Side-chain edits in a minibinder against a Sulfurovum HPt domain

The binder covers a mostly helical surface of an HPt domain-containing protein from unclassified Sulfurovum, where hydrophobic side chains lie among acidic ones. The target sequence may represent one domain of the protein. Every structure here, and every gain or loss reported, is a computational estimate rather than a measurement.

Target: MSVDINALASDFGCSTDDVKVMLSEIVVSLDDIYVAIEALLGENDCGAVAELGGMVQAKINHFHIKDMDVAAASLVEAANAGNAAGCQASFASLQAVLNEVKGLI

Starting binder: MLEELREEAQELLEAVKDDPLLYRRSRAVVASIEELIEDAEEAEARPGDGTAPRVYRVLVVIIRRMIRRLRRAIRDIRRRQQ

Backbone model:
């Protein structure tokens, strides 16, 4: 569940400062999308959650943050199945990872 | 409407092109905005999908919030540089 900035720097072959810039871009992209997902979950609109979840998957794919990738995939899967409890659990994981990222930058 | 949002984002980016650090950060936000505009265009193009109109509306709201946040961030940073 932890985001390790040194491990990411090694994986990308770049400095930790470069990783922080990349993570800042992730945070900017995701903040407003997550607010919308939270609201849609409150309305139990699984179809819209699946769509926005897919957009999250596409945005984070090339950053290789495994815990975030897993949580986004789980969210989309639960939303496609109409599984409201699964959606809530997966979204909580997404928020937790994003909060860890915010703490590192 | 989406074209107008794209133009607003580009205008913000142009306004800061004389500050390399601010430009680089603003370009990242504008790139994210442009990706969401493309997603909104795809939702707009899907006829008969029960969720597509809602997704379009939600994306427009998100895009507008991102533009407003970017504008405020640029203004705040510029004010601190004075």
């Amino acid at each position: 569940m932890s985001v390790d900035i040194n491990a990411l720097a090694s994986d990308f072959g770049c400095s930790t400062d470069d990783v922080k810039v990349m993570l800042s871009e992730i945070v900017v992209s995701l903040d407003d999308i997550y607010v919308a997902i939270e609201a849609l979950l409150g309305e139990n609109d699984c179809g819209a959650v699946a769509e926005l979840g897919g957009m999250v998957q596409a945005k984070i794919n090339h950053f290789h943050i495994k815990d975030m990738d897993v949580a986004a995939a789980s969210l989309v899967e639960a939303a496609n199945a109409g599984n409201a409890a699964g959606c809530q659990a997966s979204f909580a994981s997404l928020q937790a990872v994003l909060n860890e990222v915010k703490g590192l930058i | 409407m989406l074209e107008e949002l794209r133009e607003e984002a580009q205008e913000l980016l142009e306004a800061v092109k004389d500050d390399p650090l601010l430009y680089r950060r603003s370009r990242a936000v504008v790139a994210s905005i442009e990706e969401l505009i493309e997603d909104a265009e795809e939702a707009e193009a899907r006829p008969g999908d029960g969720t597509a109109p809602r997704v379009y509306r939600v994306l427009v709201v998100i895009i507008r919030r991102m533009i407003r946040r970017l504008r405020r961030a640029i203004r705040d940073i510029r004010r601190r540089q004075q």

The 82-residue binder engages the target through helices 2 and 3 and the loop between them. Edits always name binder residues, and each design is compared with its parent, the best design up to that point.

After R65F, predicted binding is worse than the parent's. R65, on helix 3, only grazes target D32 and V35, and the variant cannot be placed reliably. A phenyl ring may be a poor neighbor for the acidic D32.

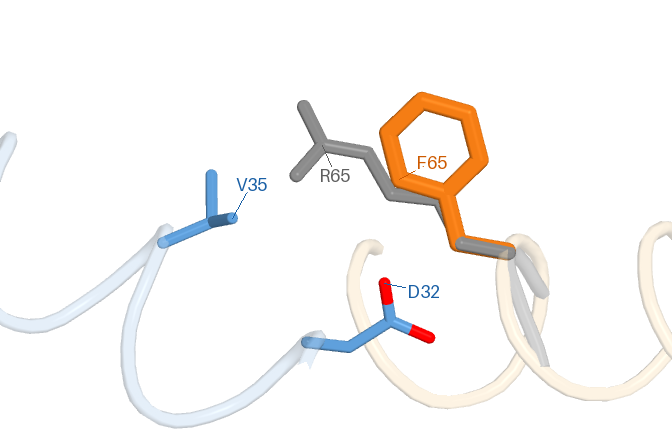
R65F laid onto the parent's pose near target D32 and V35, with the old side chain gray, the new one orange and target residues blue. Throughout, dashed lines are the polar contacts of just the one model drawn; the text follows the consensus of the predictions, so the two can differ.

With T51H, the binder's hold is expected to loosen. T51, early in helix 3, rests against target G47, whereas the histidine variant has no dependable pose. The close approach that a glycine allows probably leaves little room for a ring.

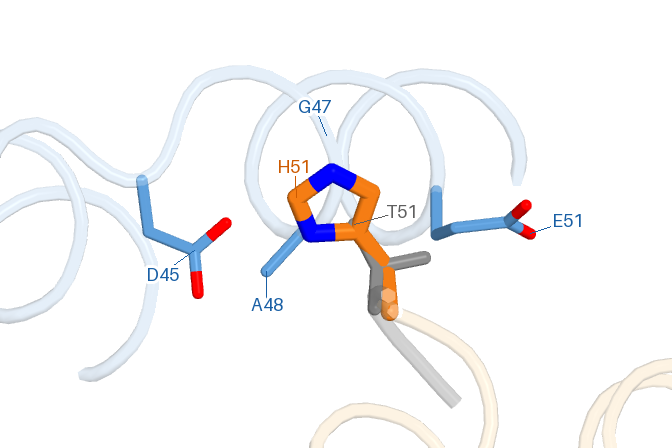
T51H with target D45, G47, A48 and E51.

Once D39N is made, the modelled interaction is strengthened. Both side chains lie against target M55 from helix 2. The amide keeps the shape of aspartate without its charge, which plausibly suits a hydrophobic contact on an acidic target. This design becomes the parent.

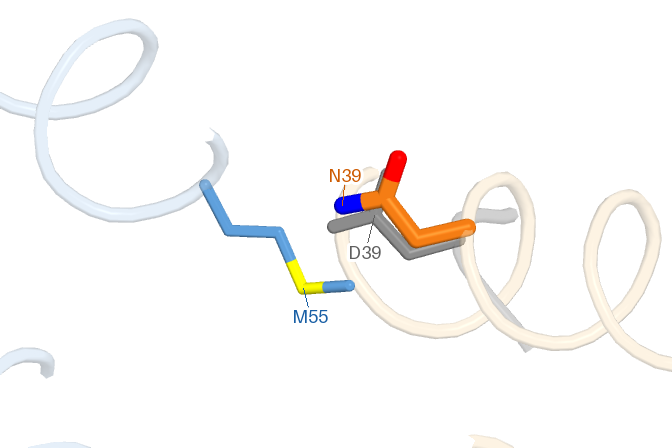
D39N with target M55.

Predicted binding after R46H falls below the parent's. The loop arginine forms a salt bridge with target E51, while the shorter, largely neutral histidine keeps no steady contact. New contacts from binder R24 to target D18 and binder R54 to target D45 apparently do not compensate.

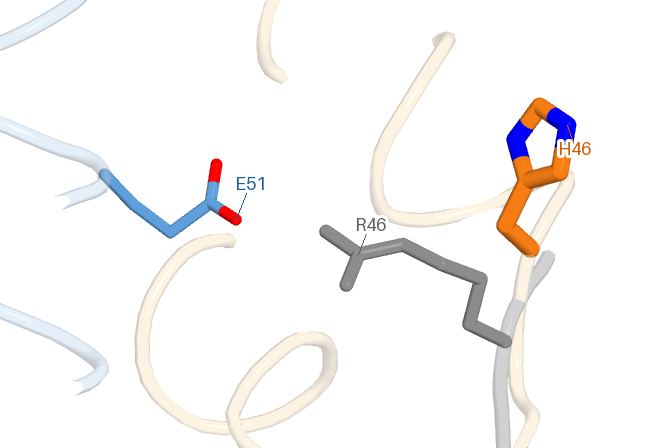
R46H with target E51.

With N39V, the computed hold loosens sharply. N39 lies against target M55, but no trustworthy pose emerges with valine. Greater hydrophobicity is evidently not enough here, and branching close to the backbone may fit poorly.

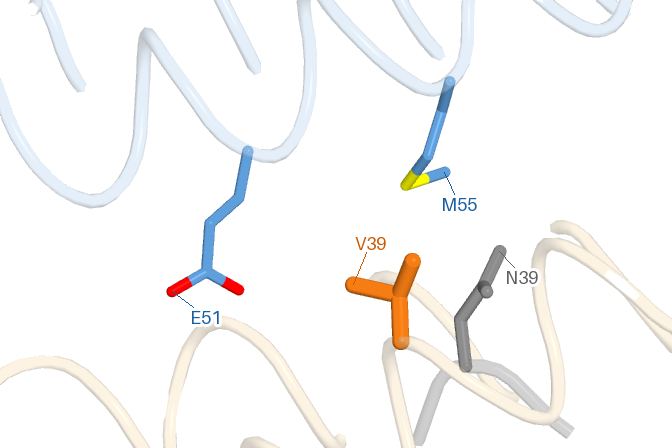
N39V with target E51 and M55.

R54A undermines the predicted interaction. From helix 3, R54 leans on target L40 and forms salt bridges with target E43 and D45, whereas alanine only brushes D45. Binder R65 also leaves target D32. Binder R24, V29 and V58 pick up target D18, E25 and L40, respectively, but the lost charge pairing seems to matter more.

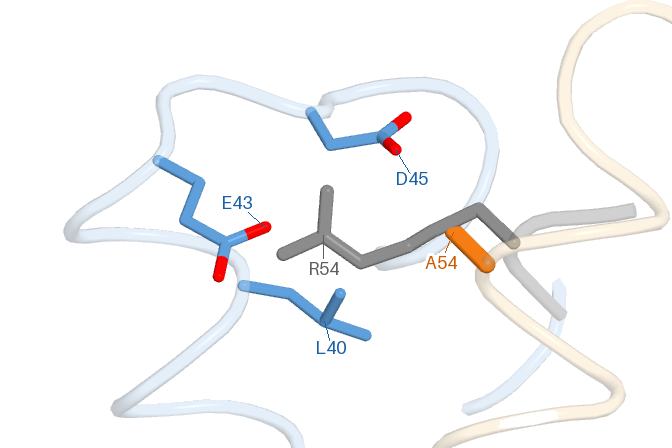
R54A with target L40, E43 and D45.

After V29A and M66R together, predicted binding is better than the parent's. Position 29, on helix 2, makes no steady contact in either form. On helix 3, R66 keeps methionine's contact with target S29, adds a hydrogen bond to that residue's backbone and forms a salt bridge with target D32. These may outweigh its nearness to the positive target K59 and the contacts lost by binder A28, I62 and R65, although neither edit is tested alone. Both are carried forward.

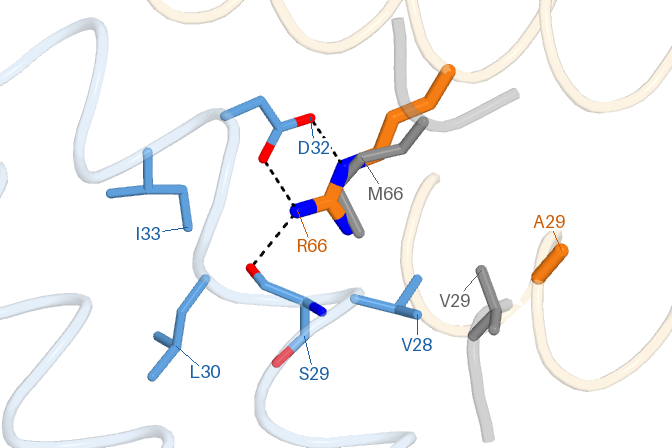
M66R and V29A, with target V28, S29, L30, D32 and I33.

With R54H, R65K, R66L and R69K, the hold is expected to loosen greatly, and the pose becomes uncertain. These helix 3 arginines face acidic target residues: R54 pairs with E43 and D45, R66 and R69 pair with D32, and R65 grazes D32. Lost charge at 54 and 66 is a likely cause, but the edits cannot be separated.

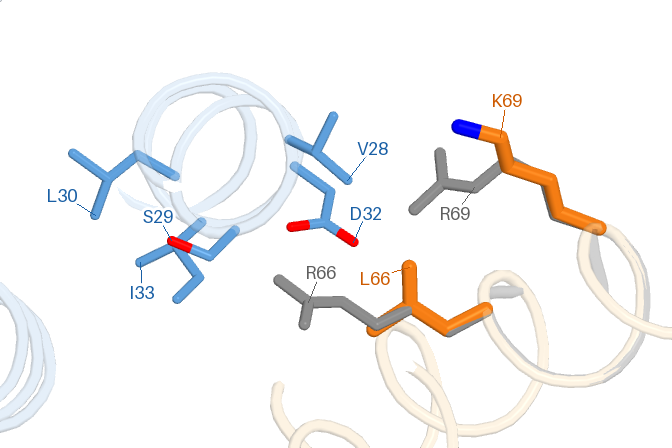
R66L and R69K laid onto the parent's pose near target S29, D32 and I33.

Once N39I, I62K, R66K and R69H are made, the modelled interaction is severely undermined. In the parent, N39 meets target M55, I62 meets target D32 and I33, and both arginines pair with D32. The variant has no reliable placement, so no single edit can be blamed.

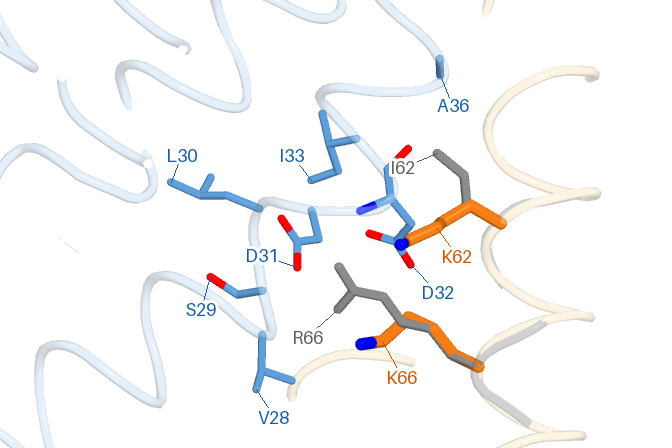
R66K and I62K laid onto the parent's pose near target S29, D32, I33 and A36.

Predicted binding after S32G improves on the parent's. The helix 2 serine only skims target K59, glycine makes no steady contact, and binder R69 loses its salt bridge with target D32. The contacts do not explain the gain. The edit is kept.

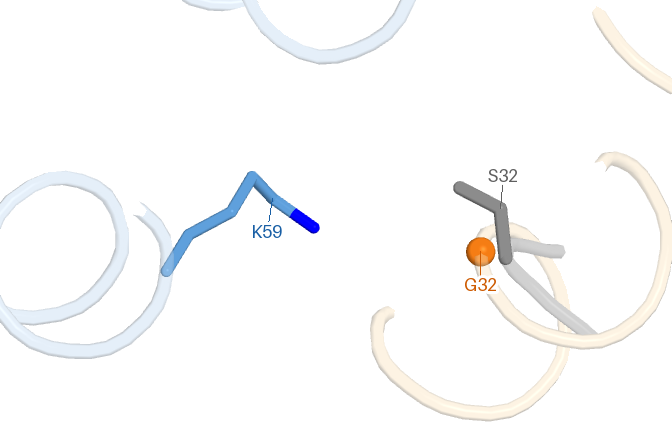
S32G with target K59.

With R25I, the computed hold is much looser. R25, on helix 2, has no steady partner, and isoleucine just reaches target V21. Binder R24 gains a salt bridge with target D18, while binder R66 trades target D32 for E25 and bonds to target S29 without the backbone link. That rearrangement, or the loss of positive charge, may be responsible.

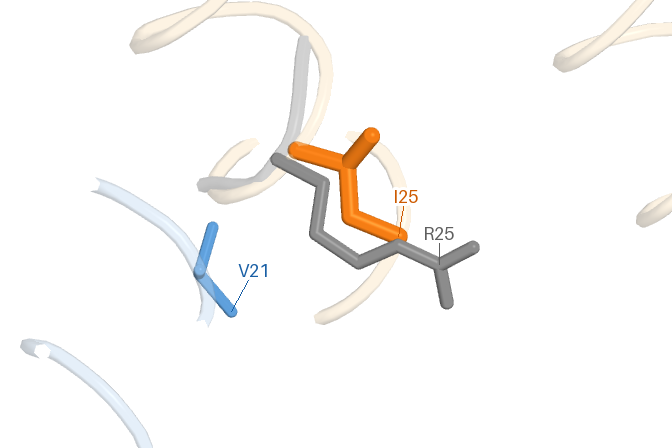
R25I near target V21, with the old binder laid onto the new pose.

Together, R54L, V58I, L59Q and R66E badly undermine the predicted interaction and leave the pose unresolved. The edits remove the arginines that pair with target E43, D45 and D32, enlarge a valine lying loosely near target A36, L40 and L52, and put a polar group where leucine met target M55. Glutamate could also repel D32, though individual effects are unknown.

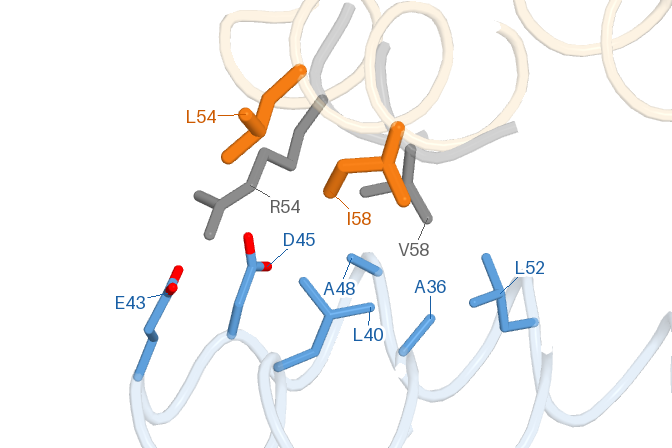
R54L and V58I laid onto the parent's pose near target A36, L40, E43, D45 and L52.

After R54L alone, predicted binding is far worse than the parent's, with no credible pose. Leucine might replace arginine's contact with target L40, but it cannot pair with target E43 or D45. As with alanine, the missing charge is the likely cost.

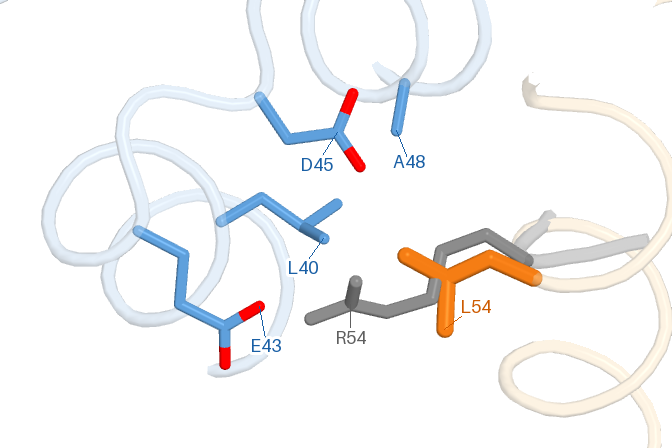
R54L laid onto the parent's pose near target L40, E43 and D45.

With I62K alone, the hold is expected to weaken greatly. I62, on helix 3, sits against target D32 and I33, and the lysine variant cannot be positioned with confidence. Despite the nearby acid, this site appears to need a nonpolar side chain.

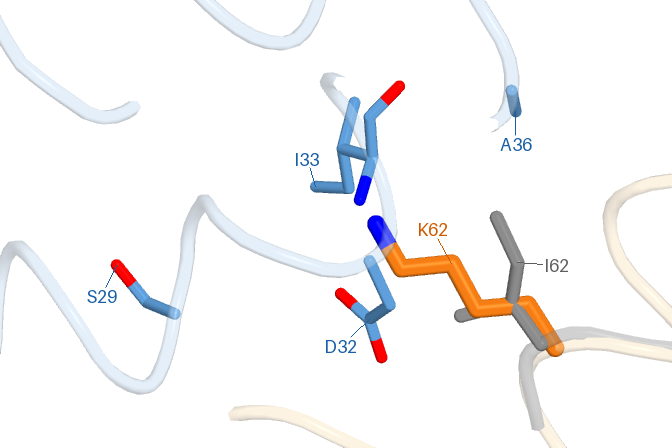
I62K laid onto the parent's pose near target S29, D32, I33 and A36.

Once T51S and L59M are made, the modelled interaction is heavily undermined. On helix 3, T51 touches target G47 and A48, and L59 touches target M55, but the variant's placement is unreliable. Both edits are conservative, which suggests that at least one site depends on exact shape.

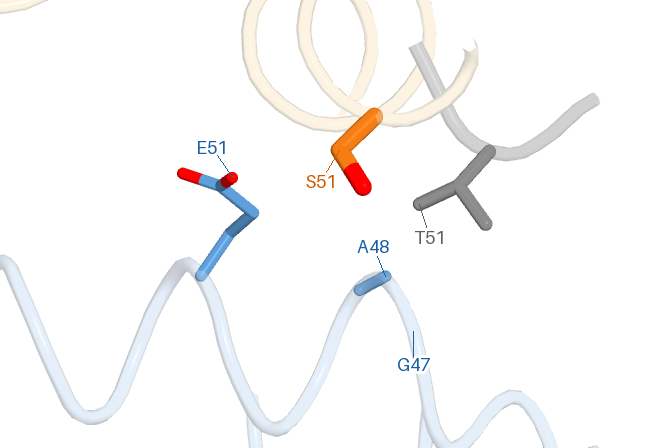
T51S with target G47, A48 and E51.

Predicted binding after R54Y is far below the parent's, and no convincing pose remains. Tyrosine offers length and a hydroxyl, but no positive charge for target E43 and D45. Its bulk near target L40 may add to the penalty.

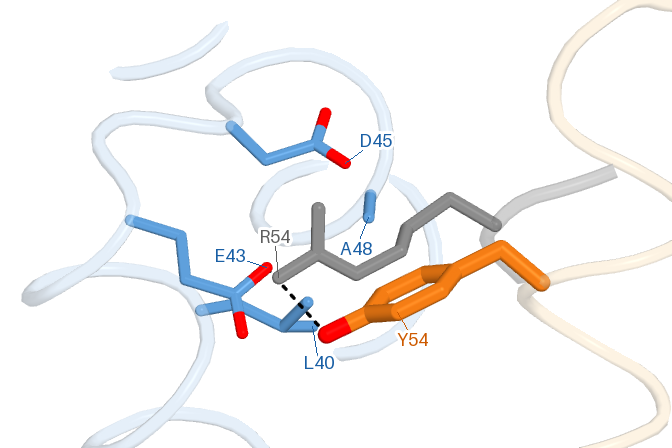
R54Y with target L40, E43, D45 and A48.

With V55F, the computed hold loosens markedly. V55, on helix 3, nestles against target A48, E51 and L52, whereas the variant has no settled pose. The ring probably exceeds the available space.

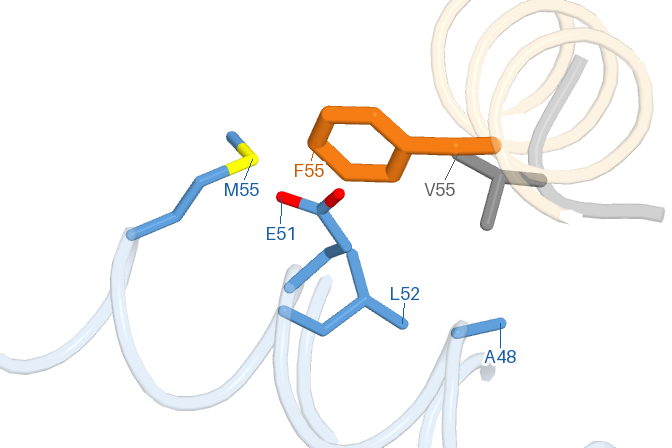
V55F with target A48, E51, L52 and M55.

R46D greatly weakens the predicted interaction. The salt bridge with target E51 disappears, and aspartate finds no steady partner. Binder D49 also ceases to lie close to E51, consistent with a now more acidic loop being repelled. This could explain why aspartate costs more than histidine did.

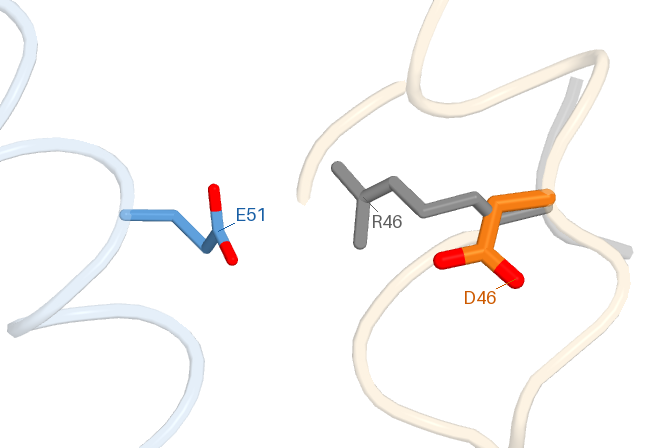
R46D with target E51.

After A43L, P53A, V58I and I62M, predicted binding is better than the parent's. On helix 2, L43 reaches target M55, where alanine had no steady contact. On helix 3, I58 turns valine's glancing contact with target L40 into a firm one, M62 retains target D32 and I33, and position 53 still has no steady partner. Binder R54 leaves L40 but keeps its salt bridges, and the like-charge approaches of binder D49 to target E51 and binder R66 to target K59 disappear. Fuller packing may explain the gain, though no edit is isolated. All are kept.

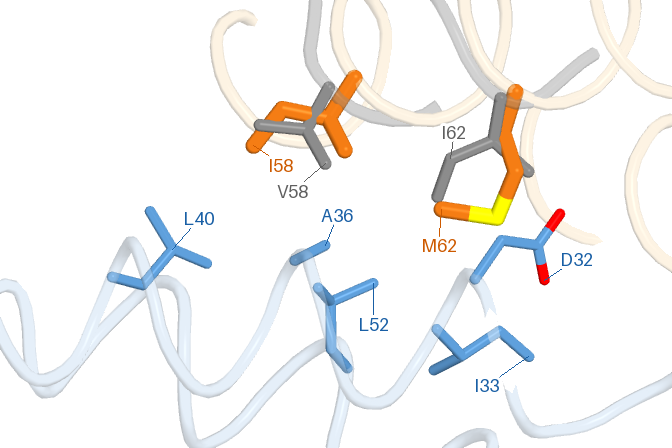
I62M and V58I with target D32, I33, A36, L40 and L52.

This design is the best overall, carrying V29A, S32G, D39N, A43L, P53A, V58I, I62M and M66R. Its predicted binding is far better than that of the starting binder, and its interface is modelled with confidence.

Final binder: MLEELREEAQELLEAVKDDPLLYRRSRAAVAGIEELIENAEELEARPGDGTAARVYRILVVMIRRRIRRLRRAIRDIRRRQQ

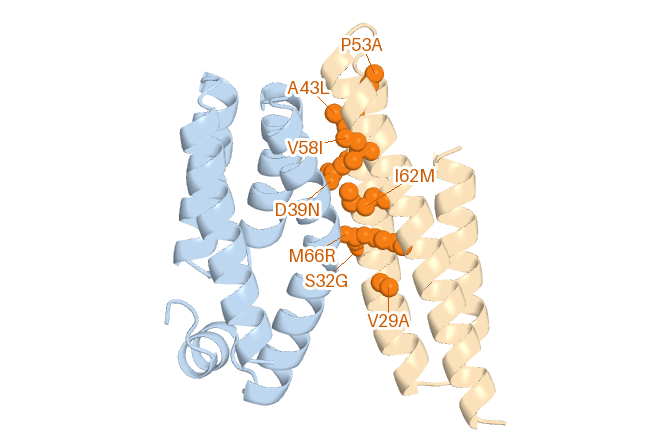
The final complex, with the target pale blue, the binder pale orange and side chains that differ from the start as orange spheres.

The predictions favor a closely fitted, largely nonpolar center bordered by complementary charges. Arginine is preferred at binder position 54, facing target E43 and D45, and at 46, facing target E51. With less direct evidence, it also suits 66, facing target S29 and D32. Binder E35 pairs with target K59 but is never varied. Small side chains at binder T51 and V55 fit the surface around target G47, A48 and L52. Binder I58 and M62 cover target L40 and I33, while binder L43, L59 and the neutral N39 surround target M55.

The same predictions argue against rings at binder positions 51, 55 and 65, lysine at 62, valine or a return to aspartate at 39, and giving up the positive charge at 46 or 54. They also favor retaining binder R25, even though it makes no steady contact with the target.